The nanobody covers a patch on an alpha-D-phosphohexomutase C-terminal domain-containing protein from Gammaproteobacteria. The patch runs from the end of a helix, through an acidic loop, to an exposed strand edge.

Target: MIPGSIADLLANFPTSVATPEIHVAVKDSEKFSLIETLLETADFEDATLTTIDGLRVDFADGWGLVRASNTEPALTLRFEADSDESLENIKSAFRELLQEVKSDLNFE

Starting nanobody: QVQLVESGGGLVQAGGSLRLSCAASGSISNVIRMGWYRQAPGKQRELVATIYASGRLKYADSVKGRFTISRDNAKNTVYLQMNSLKPEDTAVYYCRHVLEEDNTLKYYWGQGTQVTVSS

The two are predicted to dock like this:
């Protein structure tokens, strides 16, 4: 790509950053009850919380999702944000929520 | 639409007790949690106690052993029993409910009730 081509710069400029699907191992017998506890514990008054499939939290600058895996003894998480800084902030918020519910839950 | 009304505040001497009530009216849907917050002059609002739909409880460290949150679902009312009150408990106490409406969580606040603890 050559500096000076506006079309090339815009075509390669990222519009958001996202994680791959993250898996957090849990006992299969606990995965749905953990989601229920996360739903009742989550407190993000400045965001929109949607509960159709696990917990989705929409912030001004990105979103996070946690749900029970249908195929593994795990919770699955996904994050997307406008920047790397926003992405880390949202991940940190979910990490804190998970650890409030069960202290040994963590993800990178 | 949900409305929350707090009552039971007032002036009490240190060591005394008060019982706050928060009555909810309107279209009450799936209640996720109910709680009490307080705000002292010049300070940020802080959590005092929460009762979750599951029955799980959470208290601020400063009130553990002195305050008890409870609920009466038939009356759509949450209570805060405050014992062994101290001057530092002086604040406006706010009730908050979190409800699930159309697969979205909604937050409702009361107007607050003043608690003043004299030494």
């Amino acid at each position: 790509m050559i500096p000076g081509s506006i079309a090339d710069l815009l075509a390669n400029f990222p519009t958001s950053v996202a994680t791959p699907e993250i898996h957090v191992a849990v006992k299969d017998s606990e995965k749905f009850s953990l989601i229920e506890t996360l739903l009742e514990t989550a407190d993000f008054e400045d965001a929109t919380l949607t509960t159709i499939d696990g917990l989705r939290v929409d912030f001004a600058d990105g979103w996070g999702l946690v749900r029970a895996s249908n195929t593994e003894p795990a919770l699955t998480l996904r994050f997307e944000a406008d920047s790397d800084e926003s992405l880390e902030n949202i991940k940190s918020a979910f990490r804190e929520l998970l650890q409030e519910v069960k202290s040994d839950l963590n993800f990178e | 639409q949900v409305q929350l009304v707090e009552s039971g505040g007032g002036l009490v001497q240190a060591g005394g007790s008060l019982r706050l009530s928060c009555a909810a009216s309107g279209s009450i849907s799936n209640v996720i949690r109910m709680g009490w917050y307080r705000q002292a002059p010049g300070k940020q609002r802080e959590l005092v106690a929460t009762i979750y739909a599951s029955g799980r409880l959470k208290y601020a460290d400063s009130v553990k052993g002195r305050f008890t949150i409870s609920r009466d679902n038939a009356k759509n009312t949450v209570y805060l029993q405050m014992n062994s009150l101290k001057p530092e408990d002086t604040a406006v106490y706010y009730c908050r409910h979190v409800l699930e409406e159309d697969n979205t969580l909604k937050y409702y606040w009361g107007q607050g009730t003043q608690v003043t603890v004299s030494s």

Residues are numbered sequentially along each chain, not by an antibody scheme. All structures and changes in binding here are computed predictions, not laboratory measurements.

The binder's CDR1 and CDR2 gather around the target's E40, on the helix. The base of CDR3 meets the target's loop at D43, F44 and E45, while its tip lies along L49, T51 and I52. Each chain has an E100, and the target's sits on a helix facing the binder's K58. Every mutant is made from the running best and compared with it.

## Mutant 1: positions 53 and 105

With A53→P/L105→N, computed binding goes down sharply. In CDR2, proline fits more closely against the target's E40 than alanine does. In CDR3, L105 lies against the target's L49 and T51 and pairs its backbone with L49, whereas asparagine only grazes L49. The binder's N103 also loses a backbone hydrogen bond to T51. A polar amide seems a poor match for this partly hydrophobic spot, though the proline may share the blame.

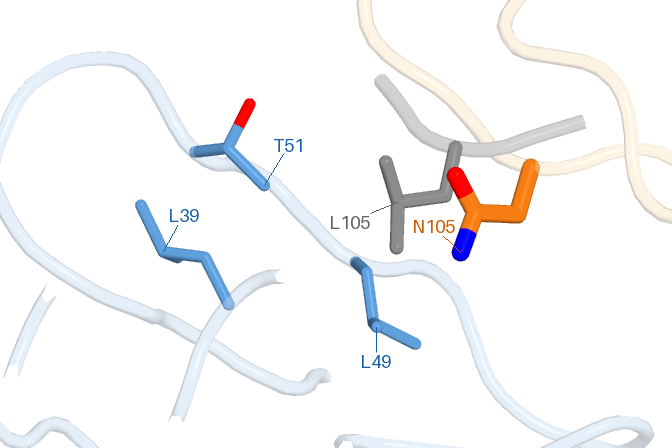
L105→N beside the target's L39, L49 and T51, with the old side chain gray, the new one orange and target residues blue. Dashes in these pictures mark polar contacts in a single prediction; the text goes by what most predictions agree on, which may be fewer bonds.

## Mutant 2: positions 33 and 103

R33→I/N103→F brings a steep drop in computed binding. The binder's R33 forms a salt bridge with the target's D43 and hydrogen bonds to the backbone of E40 and A42, none of which an isoleucine side chain can do. The binder's N103 holds the target's T51 through its backbone and touches I52. The mutant cannot be placed reliably, so its new contacts are unknown and the two effects cannot be separated.

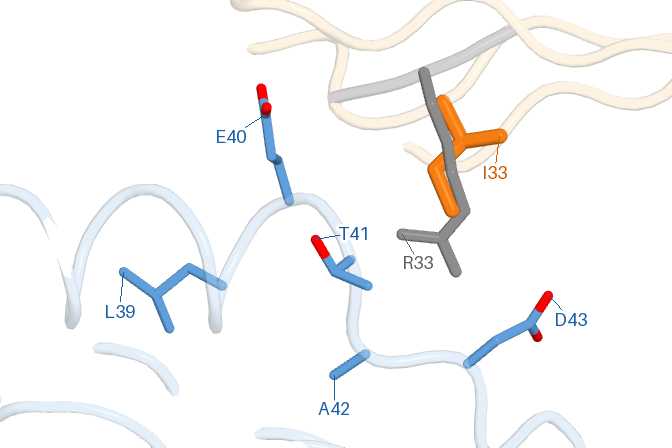
R33→I, laid onto the earlier design's pose, with target residues L39 to D43.

## Mutant 3: position 104

Computed binding goes down with T104→Y. The threonine only brushes the target's T48, L49 and T51, and the tyrosine settles against T48. The added contact brings no benefit, and the contacts do not explain the loss.

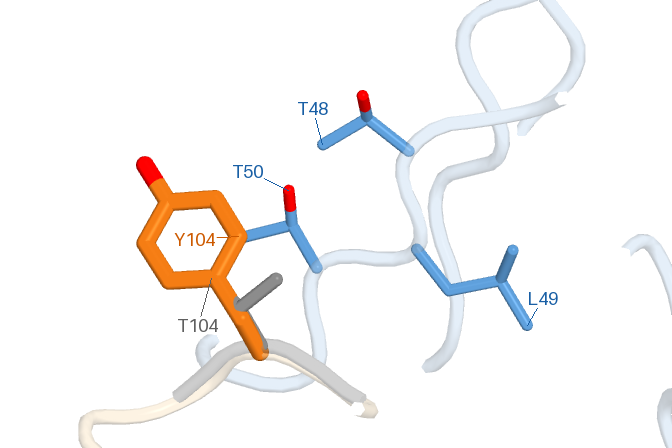
T104→Y near the target's T48, L49 and T50.

## Mutant 4: position 100

E100→Y sends computed binding far down. The binder's glutamate hydrogen bonds to the target's T51, whereas the ring simply rests against it. The binder's L105 also loses its backbone bond to the target's L49 and its contact with T51. This suggests that the glutamate helps keep CDR3 aligned with the strand.

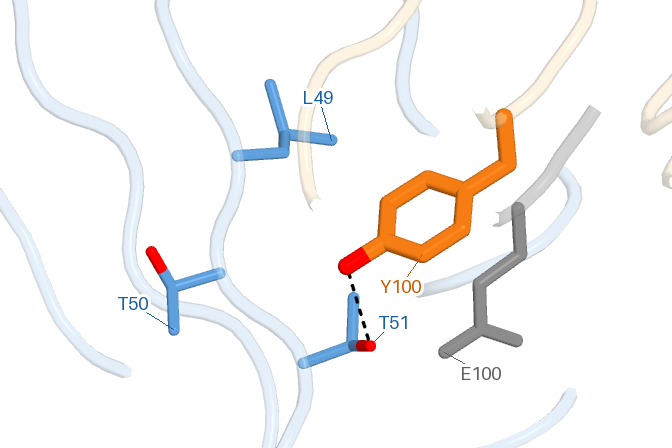
The binder's E100→Y beside the target's L49, T50 and T51.

## Mutant 5: positions 100 and 104

For E100→L/T104→S, computed binding goes down. Leucine cannot keep the hydrogen bond to the target's T51 and scarcely reaches it, while serine stays as peripheral as threonine. Again the binder's L105 loses its backbone pairing with L49 and its contact with T51, and N103 gives up a backbone bond to T51. The resemblance to mutant 4 points toward the missing glutamate.

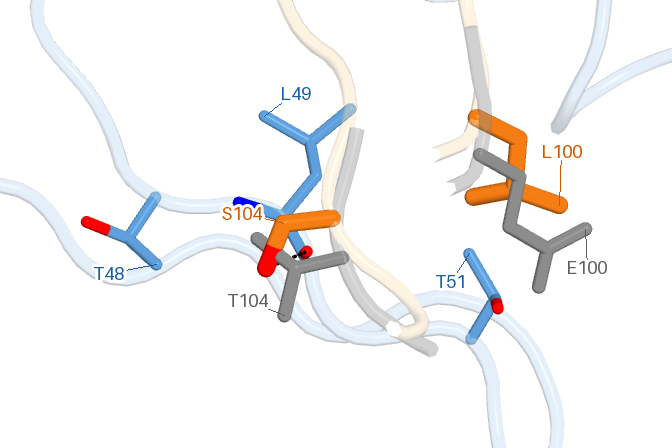
T104→S and E100→L on the binder, with the target's T48, L49 and T51.

## Mutant 6: positions 56, 58 and 104

R56→Y/K58→R/T104→Y lowers computed binding substantially. The binder's R56 makes a salt bridge with the target's E40 and a hydrogen bond to T41, but tyrosine there finds no lasting partner. Arginine at 58 preserves the salt bridge to the target's E100, and Y104 leans on the target's T48 and T50. Since T104→Y alone costs less, losing R56 plausibly adds to the damage.

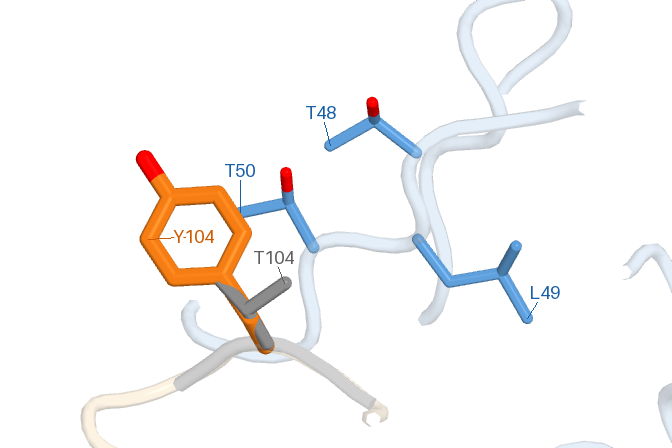
T104→Y with the target's T48, L49 and T50.

## Mutant 7: positions 96 and 105

Computed binding falls a long way with R96→Y/L105→M. The binder's R96 bridges the target's acidic D43 and E45. Neutral tyrosine holds neither, and the binder's framework residue W109 comes away from E45 too. Methionine keeps the backbone bond to the target's L49 and reaches L39 in place of T51. The lost positive charge is the likelier cause, although it is not tested alone.

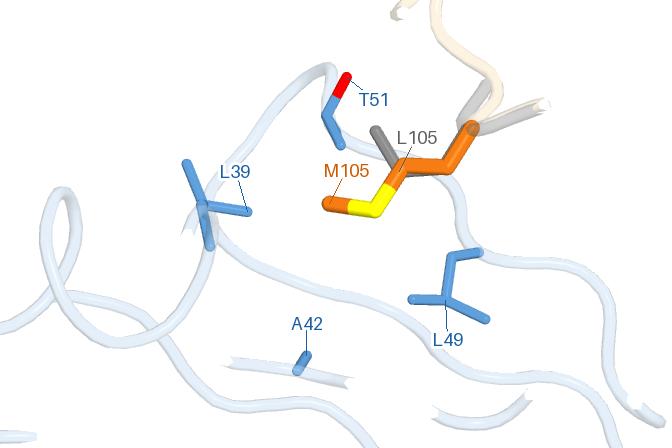
L105→M among the target's L39, A42, L49 and T51.

## Mutant 8: position 52

Y52→D takes computed binding down. The tyrosine ring lies against the target's E40, while aspartate puts a negative charge next to that carboxylate. The binder's S54 also loses its backbone hydrogen bond to E40. Repulsion between the acids is the natural reading.

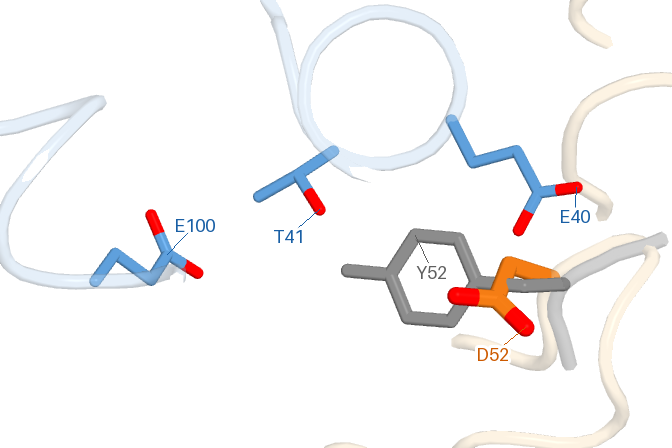
Y52→D with the target's E40, T41 and E100.

## Mutant 9: positions 33 and 107

Under R33→D/Y107→F, computed binding drops heavily. Aspartate reverses the charge that pairs with the target's D43. Phenylalanine keeps the ring that lies against the target's E45, but lacks the hydroxyl for a hydrogen bond to the backbone of F44. Either could hurt, and no dependable pose emerges to show which does.

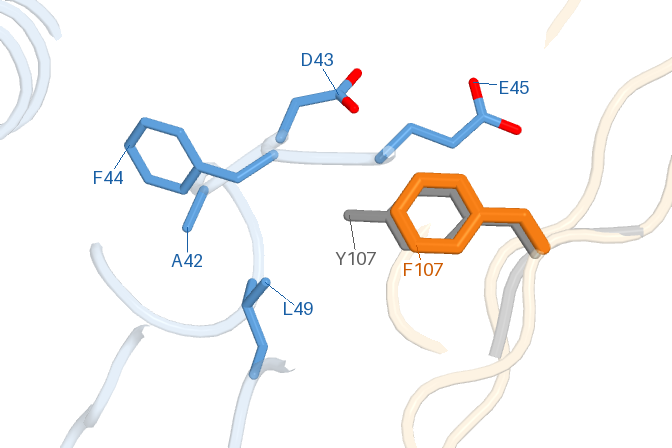
Y107→F, laid onto the earlier design's pose, with the target's A42 to E45 and L49.

## Mutant 10: positions 96 and 105

R96→D/L105→M drives computed binding down sharply. The model finds no convincing placement, so methionine's contacts with the target's strand cannot be read. Mutant 7 carries the same methionine and still docks, which implicates the aspartate. It puts an acid where arginine pairs with the target's D43 and E45.

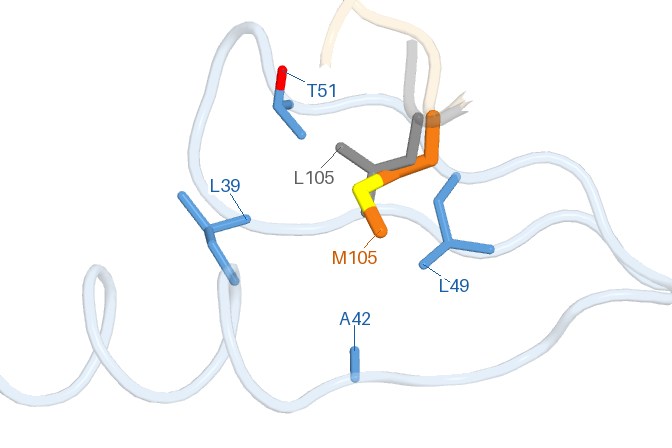
L105→M, laid onto the earlier design's pose, with the target's L39, A42, L49 and T51.

## Mutant 11: position 56

With R56→H, computed binding goes down by a wide margin. Histidine is shorter and mostly uncharged, and it keeps neither the salt bridge to the target's E40 nor the hydrogen bond to T41. This single mutation supports the reading of mutant 6, that arginine's reach and charge suit this helix.

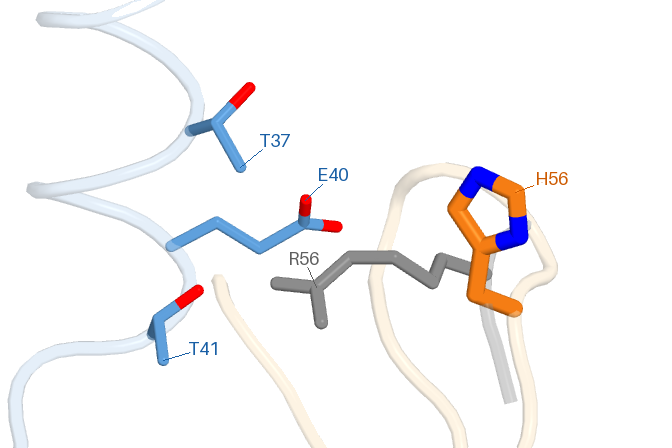
R56→H near the target's T37, E40 and T41.

## Mutant 12: positions 33, 52 and 103

Computed binding goes up with R33→N/Y52→S/N103→Y, and this becomes the running best. Asparagine keeps a hydrogen bond to the backbone of the target's E40 but lets go of A42 and D43, so the salt bridge from position 33 is dispensable here. Serine touches E40 and adds a hydrogen bond to it. Y103 retains the backbone bonding to the target's T51 and the contact with I52.

The binder's R56 shifts onto the target's T37, giving up its bonds to E40 and T41, so even these can be spared in this setting. No one mutation can take the credit, though the tolerated ring at 103 casts suspicion on the isoleucine in mutant 2.

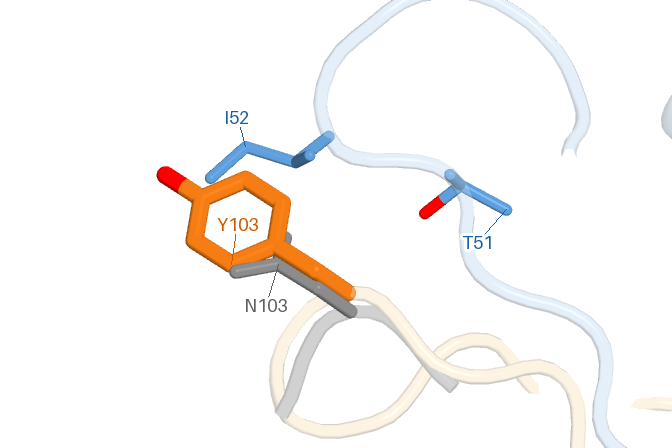
N103→Y beside the target's T51 and I52.

## Mutant 13: positions 52 and 105

S52→Y/L105→I raises computed binding, and both mutations are carried forward. The restored tyrosine trades serine's hydrogen bond for contact spanning the target's E40 and T41. Isoleucine keeps leucine's backbone pairing and its contacts with the target's L49 and T51. The binder's R56 returns from T37 to E40 and T41, and R96 regains its salt bridge with E45. Isoleucine's preference for strand conformations may help, but the gain belongs to the pair.

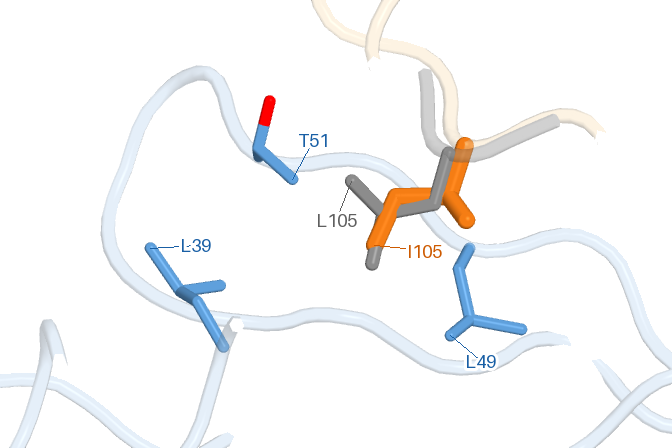
L105→I with the target's L39, L49 and T51.

## Mutant 14: positions 100 and 104

E100→D/T104→G produces a large fall in computed binding. The binder's glutamate touches and hydrogen bonds to the target's T51, while T104 only skims L49 and T51. Aspartate may be too short, and glycine may loosen the loop, but the predicted pose is too uncertain to check either idea.

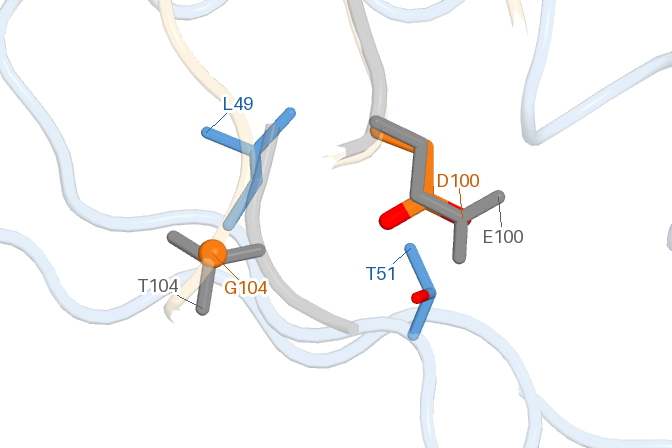
The binder's E100→D and T104→G, laid onto the earlier design's pose, with the target's L49 and T51.

## Mutant 15: position 32

With I32→L, computed binding goes up, and leucine joins the running best. Both isomers rest against the target's E40, and the only other change is a lost hydrogen bond from the binder's Y37 to the target's D43. The gain belongs to this mutation, but the contacts do not explain it.

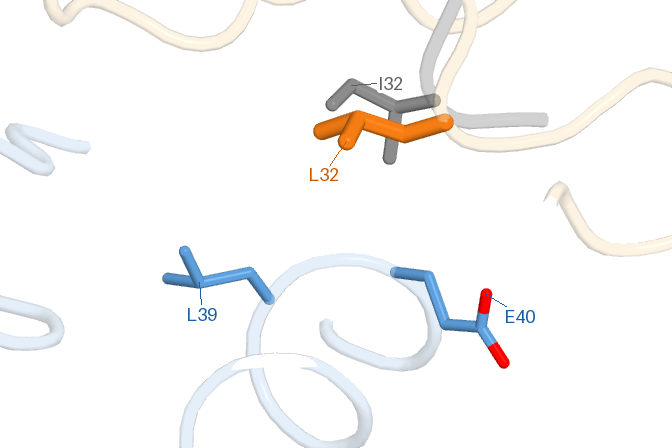
I32→L beside the target's L39 and E40.

## Mutant 16: positions 32, 52 and 105

Computed binding goes far down with L32→I/Y52→M/I105→L. The two reversions keep their contacts, with the target's E40 at position 32 and with L49 and T51 at 105. Methionine touches E40 but, unlike tyrosine, misses T41. The binder's Y37 recovers its bond to D43, while A53 loses a backbone bond to E40, R96 its bridge to E45, and Y107 its close contact with F44. Undoing I32→L probably accounts for some of the fall, and the rest cannot be assigned.

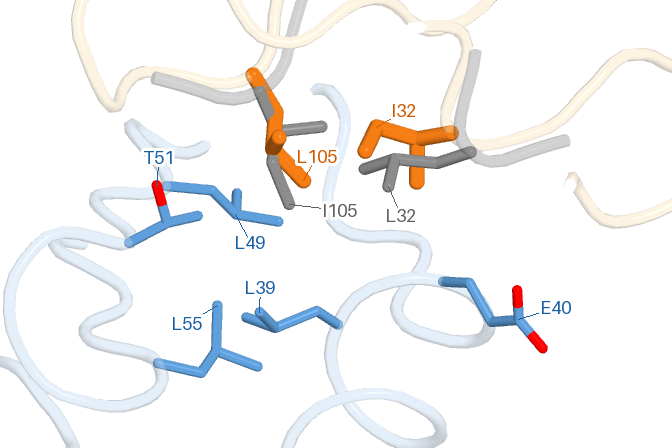
I105→L and L32→I with the target's L39, E40, L49, T51 and L55.

## Mutant 17: position 107

Y107→L brings computed binding down. The tyrosine lies across the target's F44 and E45 and hydrogen bonds to the backbone of F44, whereas leucine makes no persistent contact. The binder's R96 and W109 both lose E45, although its Y37 regains D43. The tyrosine appears to help its neighbors hold the acidic loop.

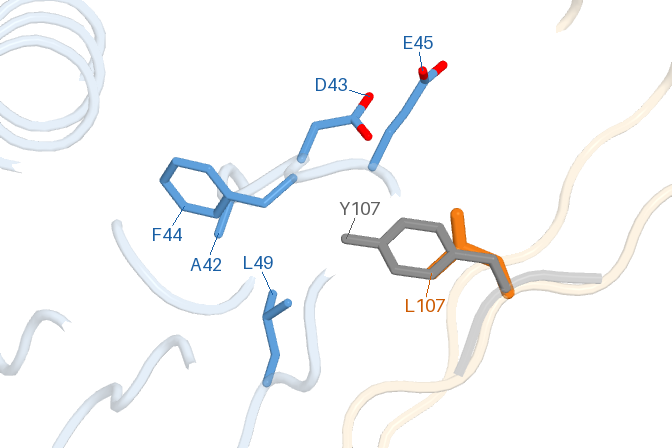
Y107→L with the target's A42 to E45 and L49.

## Mutant 18: position 107

Computed binding goes down with Y107→H. Histidine gives up the target's F44 and E45 and only grazes D43, and the binder's R96 and W109 again lose E45. A smaller polar ring is not enough, suggesting that the site needs tyrosine's length and hydroxyl.

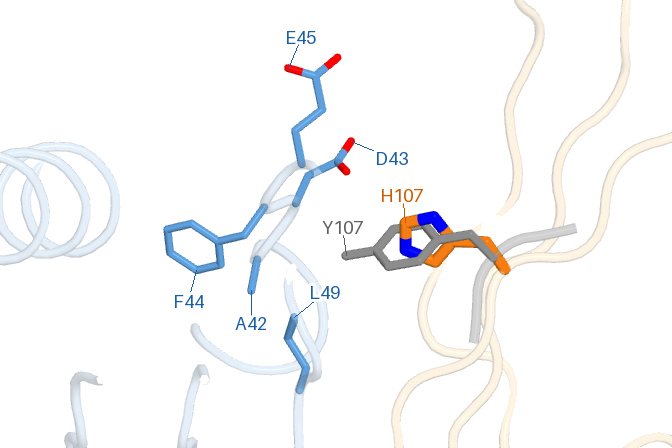
Y107→H with the target's A42 to E45 and L49.

## The design and its target

The best design overall is mutant 15, which differs from the start by I32→L/R33→N/N103→Y/L105→I. Its computed binding is far above that of the starting nanobody, and its interface is modelled with confidence.

Final nanobody: QVQLVESGGGLVQAGGSLRLSCAASGSISNVLNMGWYRQAPGKQRELVATIYASGRLKYADSVKGRFTISRDNAKNTVYLQMNSLKPEDTAVYYCRHVLEEDYTIKYYWGQGTQVTVSS

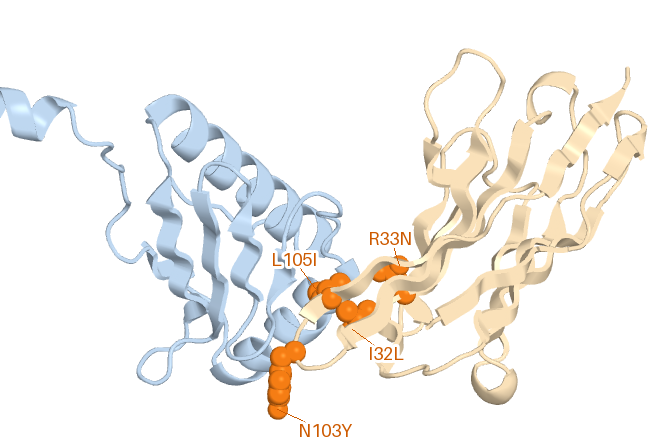
The final complex, with the target pale blue, the binder pale orange and the side chains that differ from the start as orange spheres.

Around the target's E40 and T41, the predictions favor a mix of close packing and hydrogen bond donors. The binder supplies leucine at 32, tyrosine at 52 and a long, positive arginine at 56, with N33, S54 and the backbone of A53 adding hydrogen bonds. Its K58 pairs with the target's E100. At the target's D43 to E45 loop, they favor arginine at 96 and tyrosine at 107, supported by W109.

Along the target's L49 to I52, the predictions favor backbone pairing from binder positions 103 and 105, with tyrosine accommodated at 103 and a branched hydrophobic side chain at 105. Glutamate at the binder's 100 bonds to the target's T51, and no tested replacement improves on threonine at 104. The changes they disfavor are acids facing the target's carboxylates, replacement of R56 or R96, smaller side chains at 107, and anything that pulls CDR3 off the strand edge.